Interviewer: This site is chemically mixed. Oily side chains such as the target's V53, L54, L73 and I123 lie close to polar N58, N60 and H75 and to acidic E27 and E81, so a binder has to bury grease without stranding charge. The target is a PTS EIIA type-1 domain-containing protein from Clostridiaceae, and the binder is a 92-residue helical minibinder. Every structure and outcome discussed here is computed; nobody has made these proteins or measured their binding.

Target sequence: MAQKVDLYMPVRGELLPLNEVNNYLAEDSVDGLGVGILPQEDLFYAPVSGEVVLVGENHNVVGIAVTPELTILLHCGIHCEGLEGRGFSSYVRVGDQVTLGDKLLYMDRDYVSNHGDPTTPLIISNRTGVRHVNIDYSVTDIFQKFMEIHLK

Starting binder, the first template: MSERFSLDNLQEVIFGNIAEVVRDSFSPSQQEEIVDAVAEAADLSDDDLRALAAYGAALRRGEADLDDERIEELVERVRAADMRVLIEVHSR

This is the structural model for those sequences.
Amino acid sequence: MAQKVDLYMPVRGELLPLNEVNNYLAEDSVDGLGVGILPQEDLFYAPVSGEVVLVGENHNVVGIAVTPELTILLHCGIHCEGLEGRGFSSYVRVGDQVTLGDKLLYMDRDYVSNHGDPTTPLIISNRTGVRHVNIDYSVTDIFQKFMEIHLK
Amino acid sequence: MSERFSLDNLQEVIFGNIAEVVRDSFSPSQQEEIVDAVAEAADLSDDDLRALAAYGAALRRGEADLDDERIEELVERVRAADMRVLIEVHSR
Repeated sequence: MAQKVDLYMPVRGELLPLNEVNNYLAEDSVDGLGVGILPQEDLFYAPVSGEVVLVGENHNVVGIAVTPELTILLHCGIHCEGLEGRGFSSYVRVGDQVTLGDKLLYMDRDYVSNHGDPTTPLIISNRTGVRHVNIDYSVTDIFQKFMEIHLK
Repeated sequence: MSERFSLDNLQEVIFGNIAEVVRDSFSPSQQEEIVDAVAEAADLSDDDLRALAAYGAALRRGEADLDDERIEELVERVRAADMRVLIEVHSR
């Protein structure tokens, strides 16, 4: 019943603490659960198997439900609302079942870097079901395990 | 009634680390609908909403009591409901 969910890098890139992502969390918030990714490629893949439950209107956000109480959100590019989806594409729709490593999103990093910020938060949404999270910030390679989520 | 519940202050507290996802993924009217639906699902009274809005305002000023047990309890109730509501609104 107590479960562990492993997450694998959705893109080659560098990890940083979520609270270091520029203007992403509320000031003085200790409520951040996730990481920031500085992506080195344009194509993003499912970090975990599950059901797609959210695809943002701008095609740069995907939510994957791993359990009814655990959803992983991939937010490609921050401060990009003004682009209105330009530079982004999604490969999935709400209701799709994805397997670890399936294609999710495309972000044109060259375009986004010139008009916004390509930093990519990966968020654990259902904090109440999480006992703790272990993160290996040294991981950079795609499909390598970088996070262990320990459920209550 | 809307002036008692600044949407920005409530969203910061209710959504926490998903606040930017909500802003980037939903229209302003959908965001208001989500806040209302989360409050209903979490069984928040008007007093609870006022407390959360006041906390959000204090948080923005750097004046919030981060160890407030009432606020912690309210946030836990919200977090138990927020993704379910978000998904329901998205599916419409």

Start with D24→F/L59→V. Could it boost the binder's avidity for the target?

Designer: In the template, D24 on helix 2 hydrogen-bonds to the target's N60 and H75, and its backbone bonds to N58. L59, on helix 4, lightly touches A26, E27 and D28. The answer is no: the variant is predicted to weaken binding, by a wide margin. The model finds no trustworthy placement for either new side chain. One inference is that phenylalanine can't replace the hydrogen bonds aspartate makes to N60 and H75, though L59→V changes at the same time.

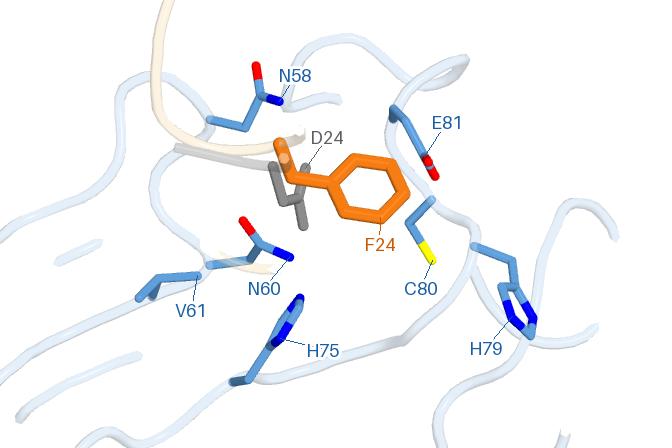
Close-up of D24→F laid onto the template's pose, with the old side chain gray, the new one orange and target residues including N58, N60, H75 and E81 blue. Only one of the repeated predictions is pictured each time, with dashes for its possible hydrogen bonds; the text goes by what most predictions agree on, which may be fewer bonds.

Interviewer: How is binding predicted to shift, if at all, with the F26→Y/Q30→M/L59→I variant?

Designer: F26 sits in a loop against the target's L54. Q30, on helix 3, just reaches E57, and L59 has the light contacts already described. Binding is predicted to shift downward, and far. No reliable pose emerges, so there are no new contacts to read. Tyrosine's added hydroxyl may suit oily L54 poorly, but three mutations move together and none can be singled out.

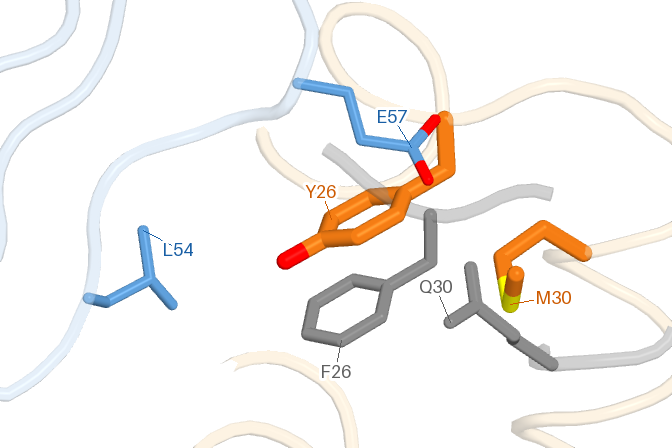
Close-up of F26→Y and Q30→M, with the target's L54 and E57.

Interviewer: Is D82→N/H90→M predicted to improve binding to the target?

Designer: Both positions are on helix 5. D82 has no lasting contact with the target, while H90 rests on L54 and its side chain hydrogen-bonds to the backbone of V55. Yes, the prediction is better binding. Yet N82 only grazes S125, and M90 holds nothing steadily. Contacts are lost rather than gained at position 90, so they don't explain the improvement. Both mutations carry forward into the template.

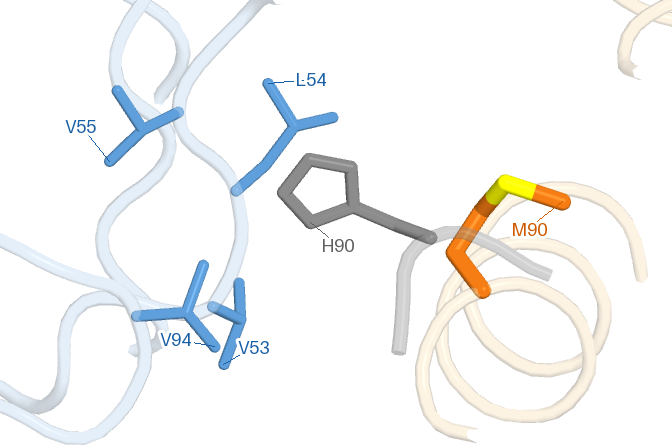
Close-up of H90→M, with the target's V53, L54, V55 and V94.

Interviewer: Next, N17→D/E63→I/R79→W. Is this variant predicted to be a tighter or a looser binder than the template?

Designer: N17, in the loop before helix 2, uses its side chain to hydrogen-bond to the backbone of the target's I124. E63 touches nothing steadily, and R79 on helix 5 skims N126. The variant is expected to be a much looser binder, with no dependable pose. D17 would put a negative charge near oily L33 and I123, which may be costly, but the other two mutations could matter as much.

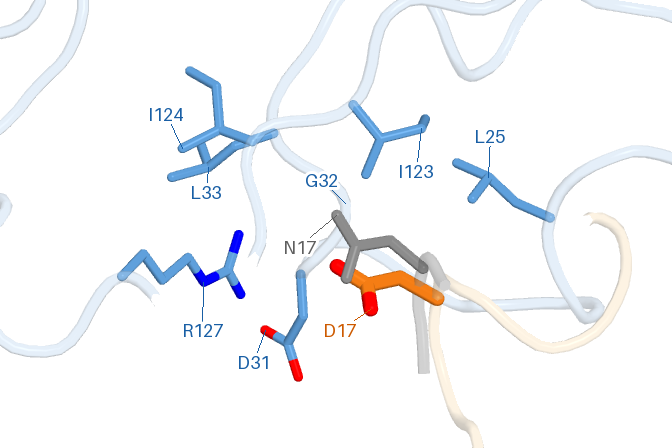
Close-up of N17→D, with target residues including L25, D31, L33, I123 and I124.

Interviewer: Comment on whether N17→V/M90→I is predicted to favour or disfavour binding.

Designer: N17 still has its bond to the backbone of I124, and M90 has no steady partner. The variant is predicted to disfavour binding strongly, and its pose can't be trusted. Valine's side chain can't make that hydrogen bond, which may contribute. On the other hand, valine is oily and so are its neighbours L33 and I123, so chemistry alone doesn't settle the matter.

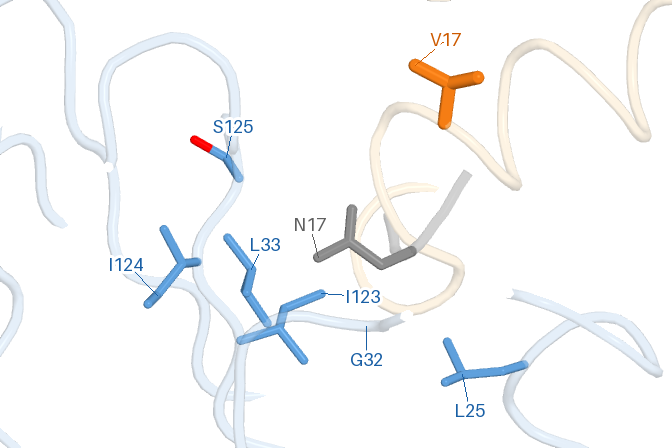
Close-up of N17→V laid onto the template's pose, with target residues including L25, L33, I123 and I124.

Interviewer: Could N17→G/S25→G boost avidity?

Designer: N17 has the same bond to I124. S25, near the end of helix 2, pairs backbone to backbone with the target's E57. No, the variant is predicted to weaken binding by a large amount, and the model doesn't settle on an arrangement. Glycine has no side chain to fill space or bond at position 17, and it also makes a chain more flexible. Either effect could contribute, at either position.

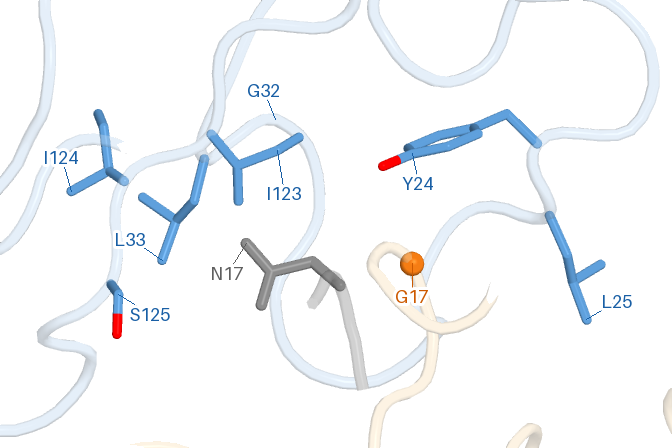
Close-up of N17→G, with target residues including Y24, L33, I123 and I124.

Interviewer: How is binding predicted to shift with A80→L/M83→N?

Designer: On helix 5, A80 brushes N126 and T128, while M83 lies against T71 and S125. The predicted shift is steeply downward, without a credible pose. Asparagine gives up methionine's oily bulk, and leucine is larger than the alanine it replaces. Either could be responsible; the pair doesn't separate them.

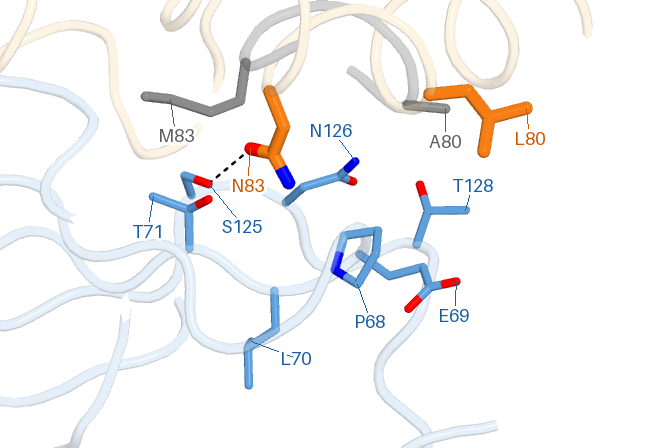
Close-up of M83→N and A80→L, with target residues including T71, S125, N126 and T128.

Interviewer: Is N17→V/A81→N/M90→I predicted to improve binding? It repeats an earlier pair and adds a mutation on helix 5.

Designer: N17 holds the backbone of I124; A81 and M90 have no steady contacts. Yes, binding is predicted to improve on the template. V17 now nestles among the target's V30, L33 and I123, an oily side chain in oily company. I90 lightly meets V53 and L54, and R79 gains a salt bridge with E27. Only A81→N separates this variant from the earlier losing pair, yet N81 touches nothing, so the contacts don't show why it matters. All three mutations join the template.

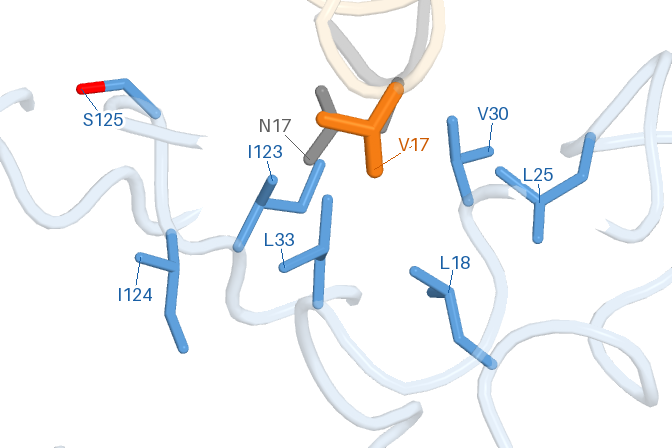
Close-up of N17→V, with target residues including L25, V30, L33 and I123.

Interviewer: Against that template, is E12→W/I18→Y/Q30→E predicted to be a tighter or a looser binder?

Designer: E12 on helix 1 lies against A26, I18 on helix 2 covers L73 and S125, and Q30 lightly meets E57. The variant is modelled as a far looser binder, with no convincing pose. Tryptophan and tyrosine are both larger than what they replace and may not fit. Q30→E also places an acid near the target's acidic E57. The three effects can't be pulled apart.

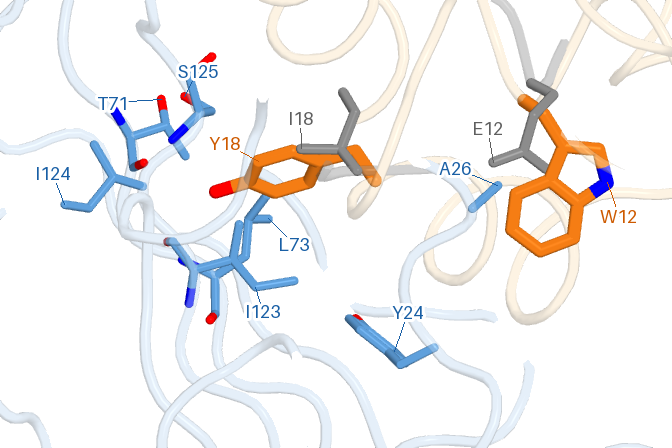
Close-up of I18→Y and E12→W laid onto the template's pose, with target residues including A26, L73, I123 and S125.

Interviewer: Comment on whether L59→R/M83→F is predicted to favour or disfavour binding.

Designer: L59 has slight contact with A26 and E27, and M83 sits on T71, L73 and S125. The prediction is that the variant disfavours binding, and heavily. Neither new side chain has a pose worth interpreting. Arginine's charge could in principle suit E27, so charge doesn't explain the loss. Phenylalanine's rigid ring may fit less well than flexible methionine, but that is only an inference.

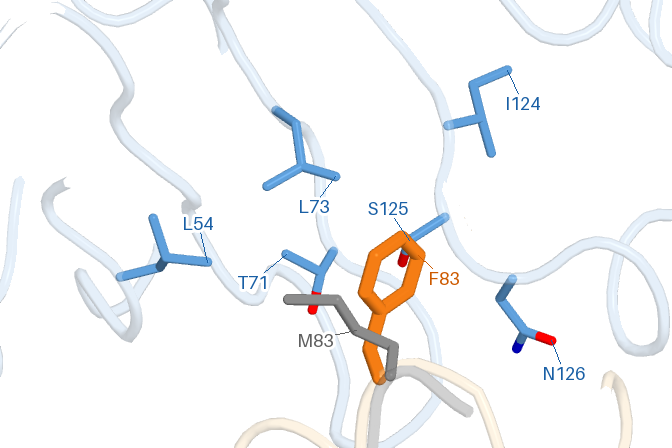
Close-up of M83→F laid onto the template's pose, with target residues including L54, T71, L73 and S125.

Interviewer: Could I18→A/E32→R boost avidity?

Designer: I18 still rests on L73 and S125, and E32 on helix 3 has no steady contact. Yes, it is predicted to strengthen binding. A18 makes only light contact with L73, I123 and S125, and R32 touches nothing. Elsewhere, R79's backbone and N82's side chain both gain hydrogen bonds to N126, while M83 lets go of L73. Perhaps the smaller alanine gives the neighbouring parts room to settle, though E32→R can't be ruled out as the cause. The template takes up both mutations.

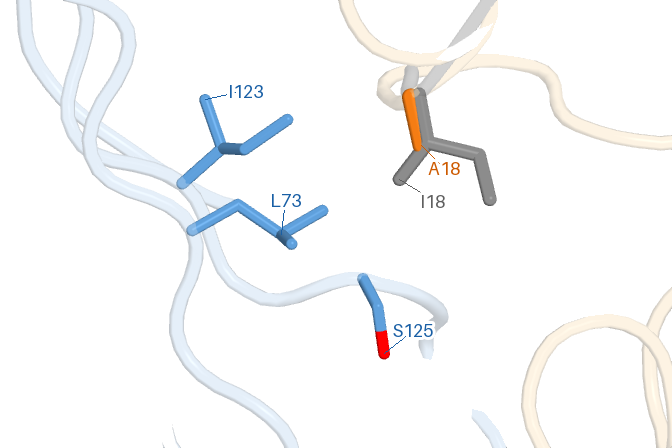
Close-up of I18→A, with the target's L73, I123 and S125.

Interviewer: How is binding predicted to shift with E12→F/E20→N/R79→Q?

Designer: E12 lies on A26, E20 on helix 2 lies on Y24, and R79 has its salt bridge with E27 plus the backbone bond to N126. Binding is predicted to shift far downward. F12 keeps A26, and N20 keeps Y24 while adding a side-chain bond to its backbone. Q79, however, holds nothing steadily, and N82 loses N126. Uncharged glutamine can't form the salt bridge with E27, a plausible cause, though not an isolated one.

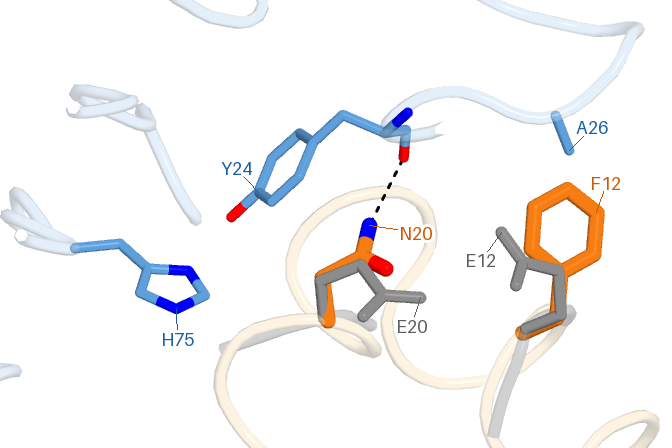
Close-up of E20→N and E12→F, with the target's Y24, A26 and H75.

Interviewer: Is F15→I/Q30→H/L59→N predicted to improve binding?

Designer: F15 on helix 1 grazes S125, Q30 grazes E57, and L59 now sits firmly on E27. No, the variant is predicted to be much worse, and its pose is unreliable. Asparagine is smaller and more polar than leucine, so it may cover less of the surface at 59. The other two mutations keep that uncertain.

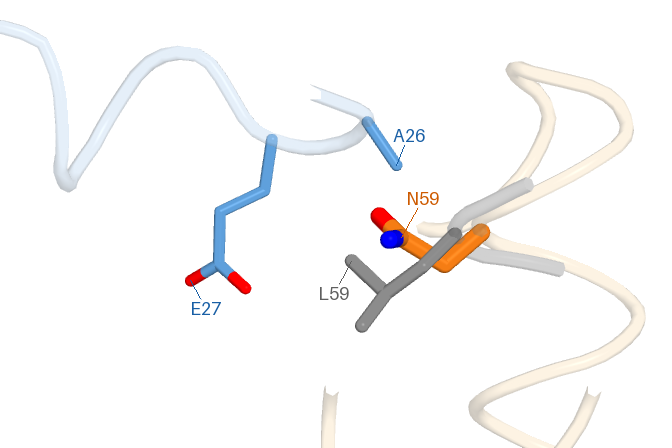
Close-up of L59→N laid onto the template's pose, with the target's A26 and E27.

Interviewer: Is V17→D/I87→T predicted to be tighter or looser than the template?

Designer: V17 sits among V30, L33 and I123, and I87 on helix 5 covers V53. Much looser, by prediction. This is instructive because D17 gains plenty: hydrogen bonds to S29 and to the backbones of G32 and L33, and a salt bridge with R127. But T87 barely meets V53, and R79 loses both E27 and N126. New polar contacts may not repay the lost oily ones, whichever mutation does more harm.

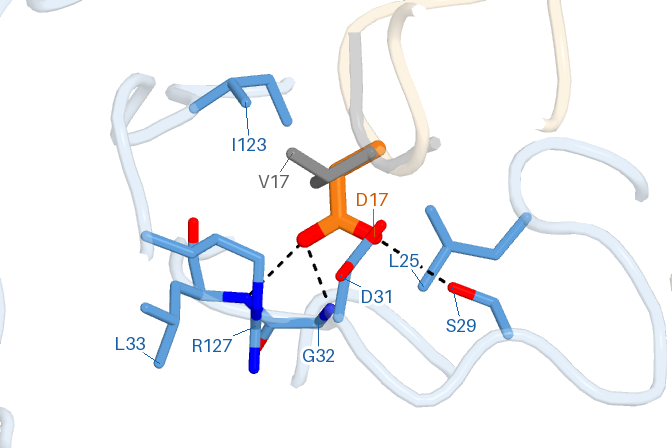
Close-up of V17→D, with target residues including L25, S29, L33 and R127.

Interviewer: Is E20→M/A80→M predicted to favour or disfavour binding?

Designer: E20 rests on Y24, and A80 lightly touches N126 and T128. The variant is expected to disfavour binding strongly. M20 keeps Y24 and even reaches H75, but M80 has no steady contact, and R79's backbone loses its bond to N126. Methionine's extra bulk at 80 may disturb that stretch, although the contacts don't fully account for so large a drop.

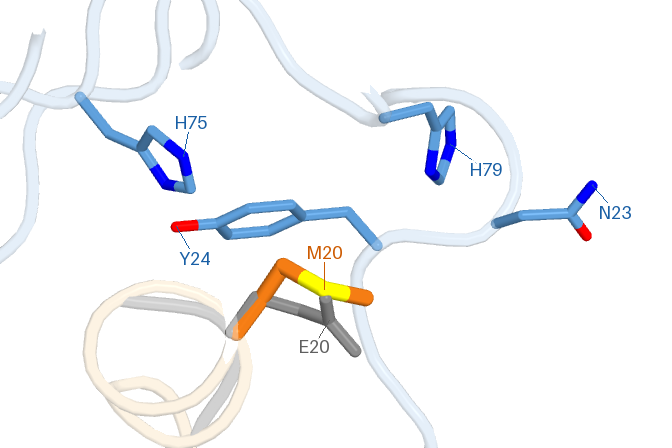
Close-up of E20→M, with the target's N23, Y24, H75 and H79.

Interviewer: Could V17→G/D24→E boost avidity?

Designer: V17 fills the same oily spot, and D24 bonds to N60 and H75 despite lying close to the target's like-charged E81. No, it is predicted to weaken binding greatly, and no firm pose is found. Glycine removes the oily side chain, and glutamate keeps the charge but is longer, so it may not fit beside E81. The two effects can't be separated.

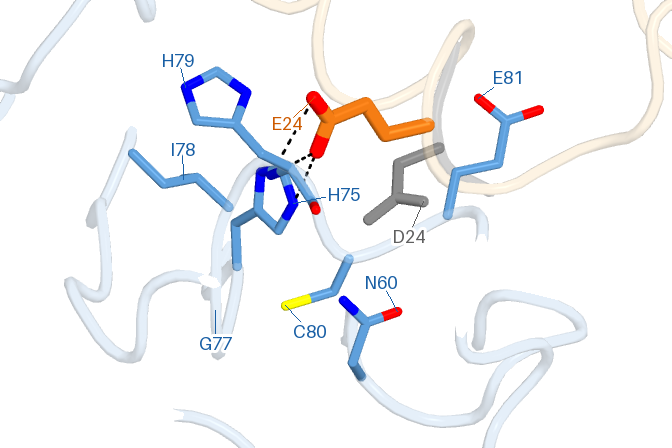
Close-up of D24→E, with target residues including N60, H75 and E81.

Interviewer: Which design stands as the overall best?

Designer: The I18→A/E32→R variant, which also carries N17→V, A81→N, D82→N and an isoleucine at position 90. Its binding is predicted to be far better than the starting design's, with a confidently modelled interface.

Final binder: MSERFSLDNLQEVIFGVAAEVVRDSFSPSQQREIVDAVAEAADLSDDDLRALAAYGAALRRGEADLDDERIEELVERVRANNMRVLIEVISR

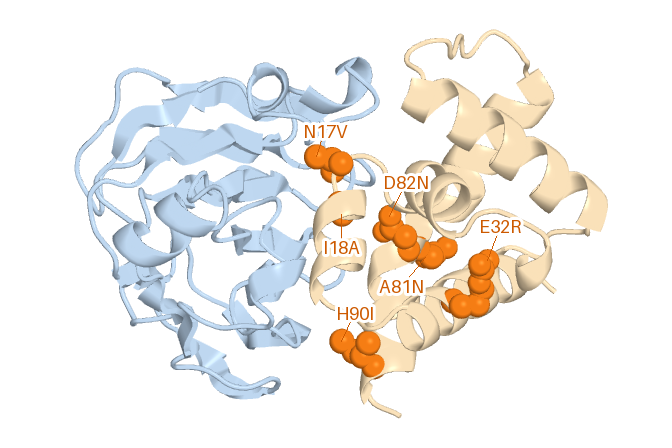
The whole final complex, with the target pale blue, the binder pale orange and the side chains that differ from the start shown as orange spheres.

Interviewer: What does this target want from a binder?

Designer: The predictions favor an oily side chain at 17, where valine meets V30, L33 and I123; aspartate and glycine fare badly there, always alongside other mutations. Valine itself succeeds only in the variant that includes A81→N. They favor keeping F26 on L54, L59 on E27, M83 on S125 and I87 on V53, since every replacement tried falls in a losing variant. V21, never varied, covers L73 and H75.

For polar contacts, they favor keeping D24 for N60 and H75, and R79 for E27. Neither phenylalanine nor glutamate succeeds at 24, nor tryptophan or glutamine at 79. E12 and E20 are also best left alone on present evidence. Small residues look right at 18 and 80, where the larger replacements tried lose. Position 90 is more forgiving, since histidine, methionine and isoleucine all appear in templates.

Avoid adding bulk at those small positions, and don't trade oily contact for new polar bonds on the strength of their number. All of these mutations are tried in company, so treat each lesson as a lead to test singly.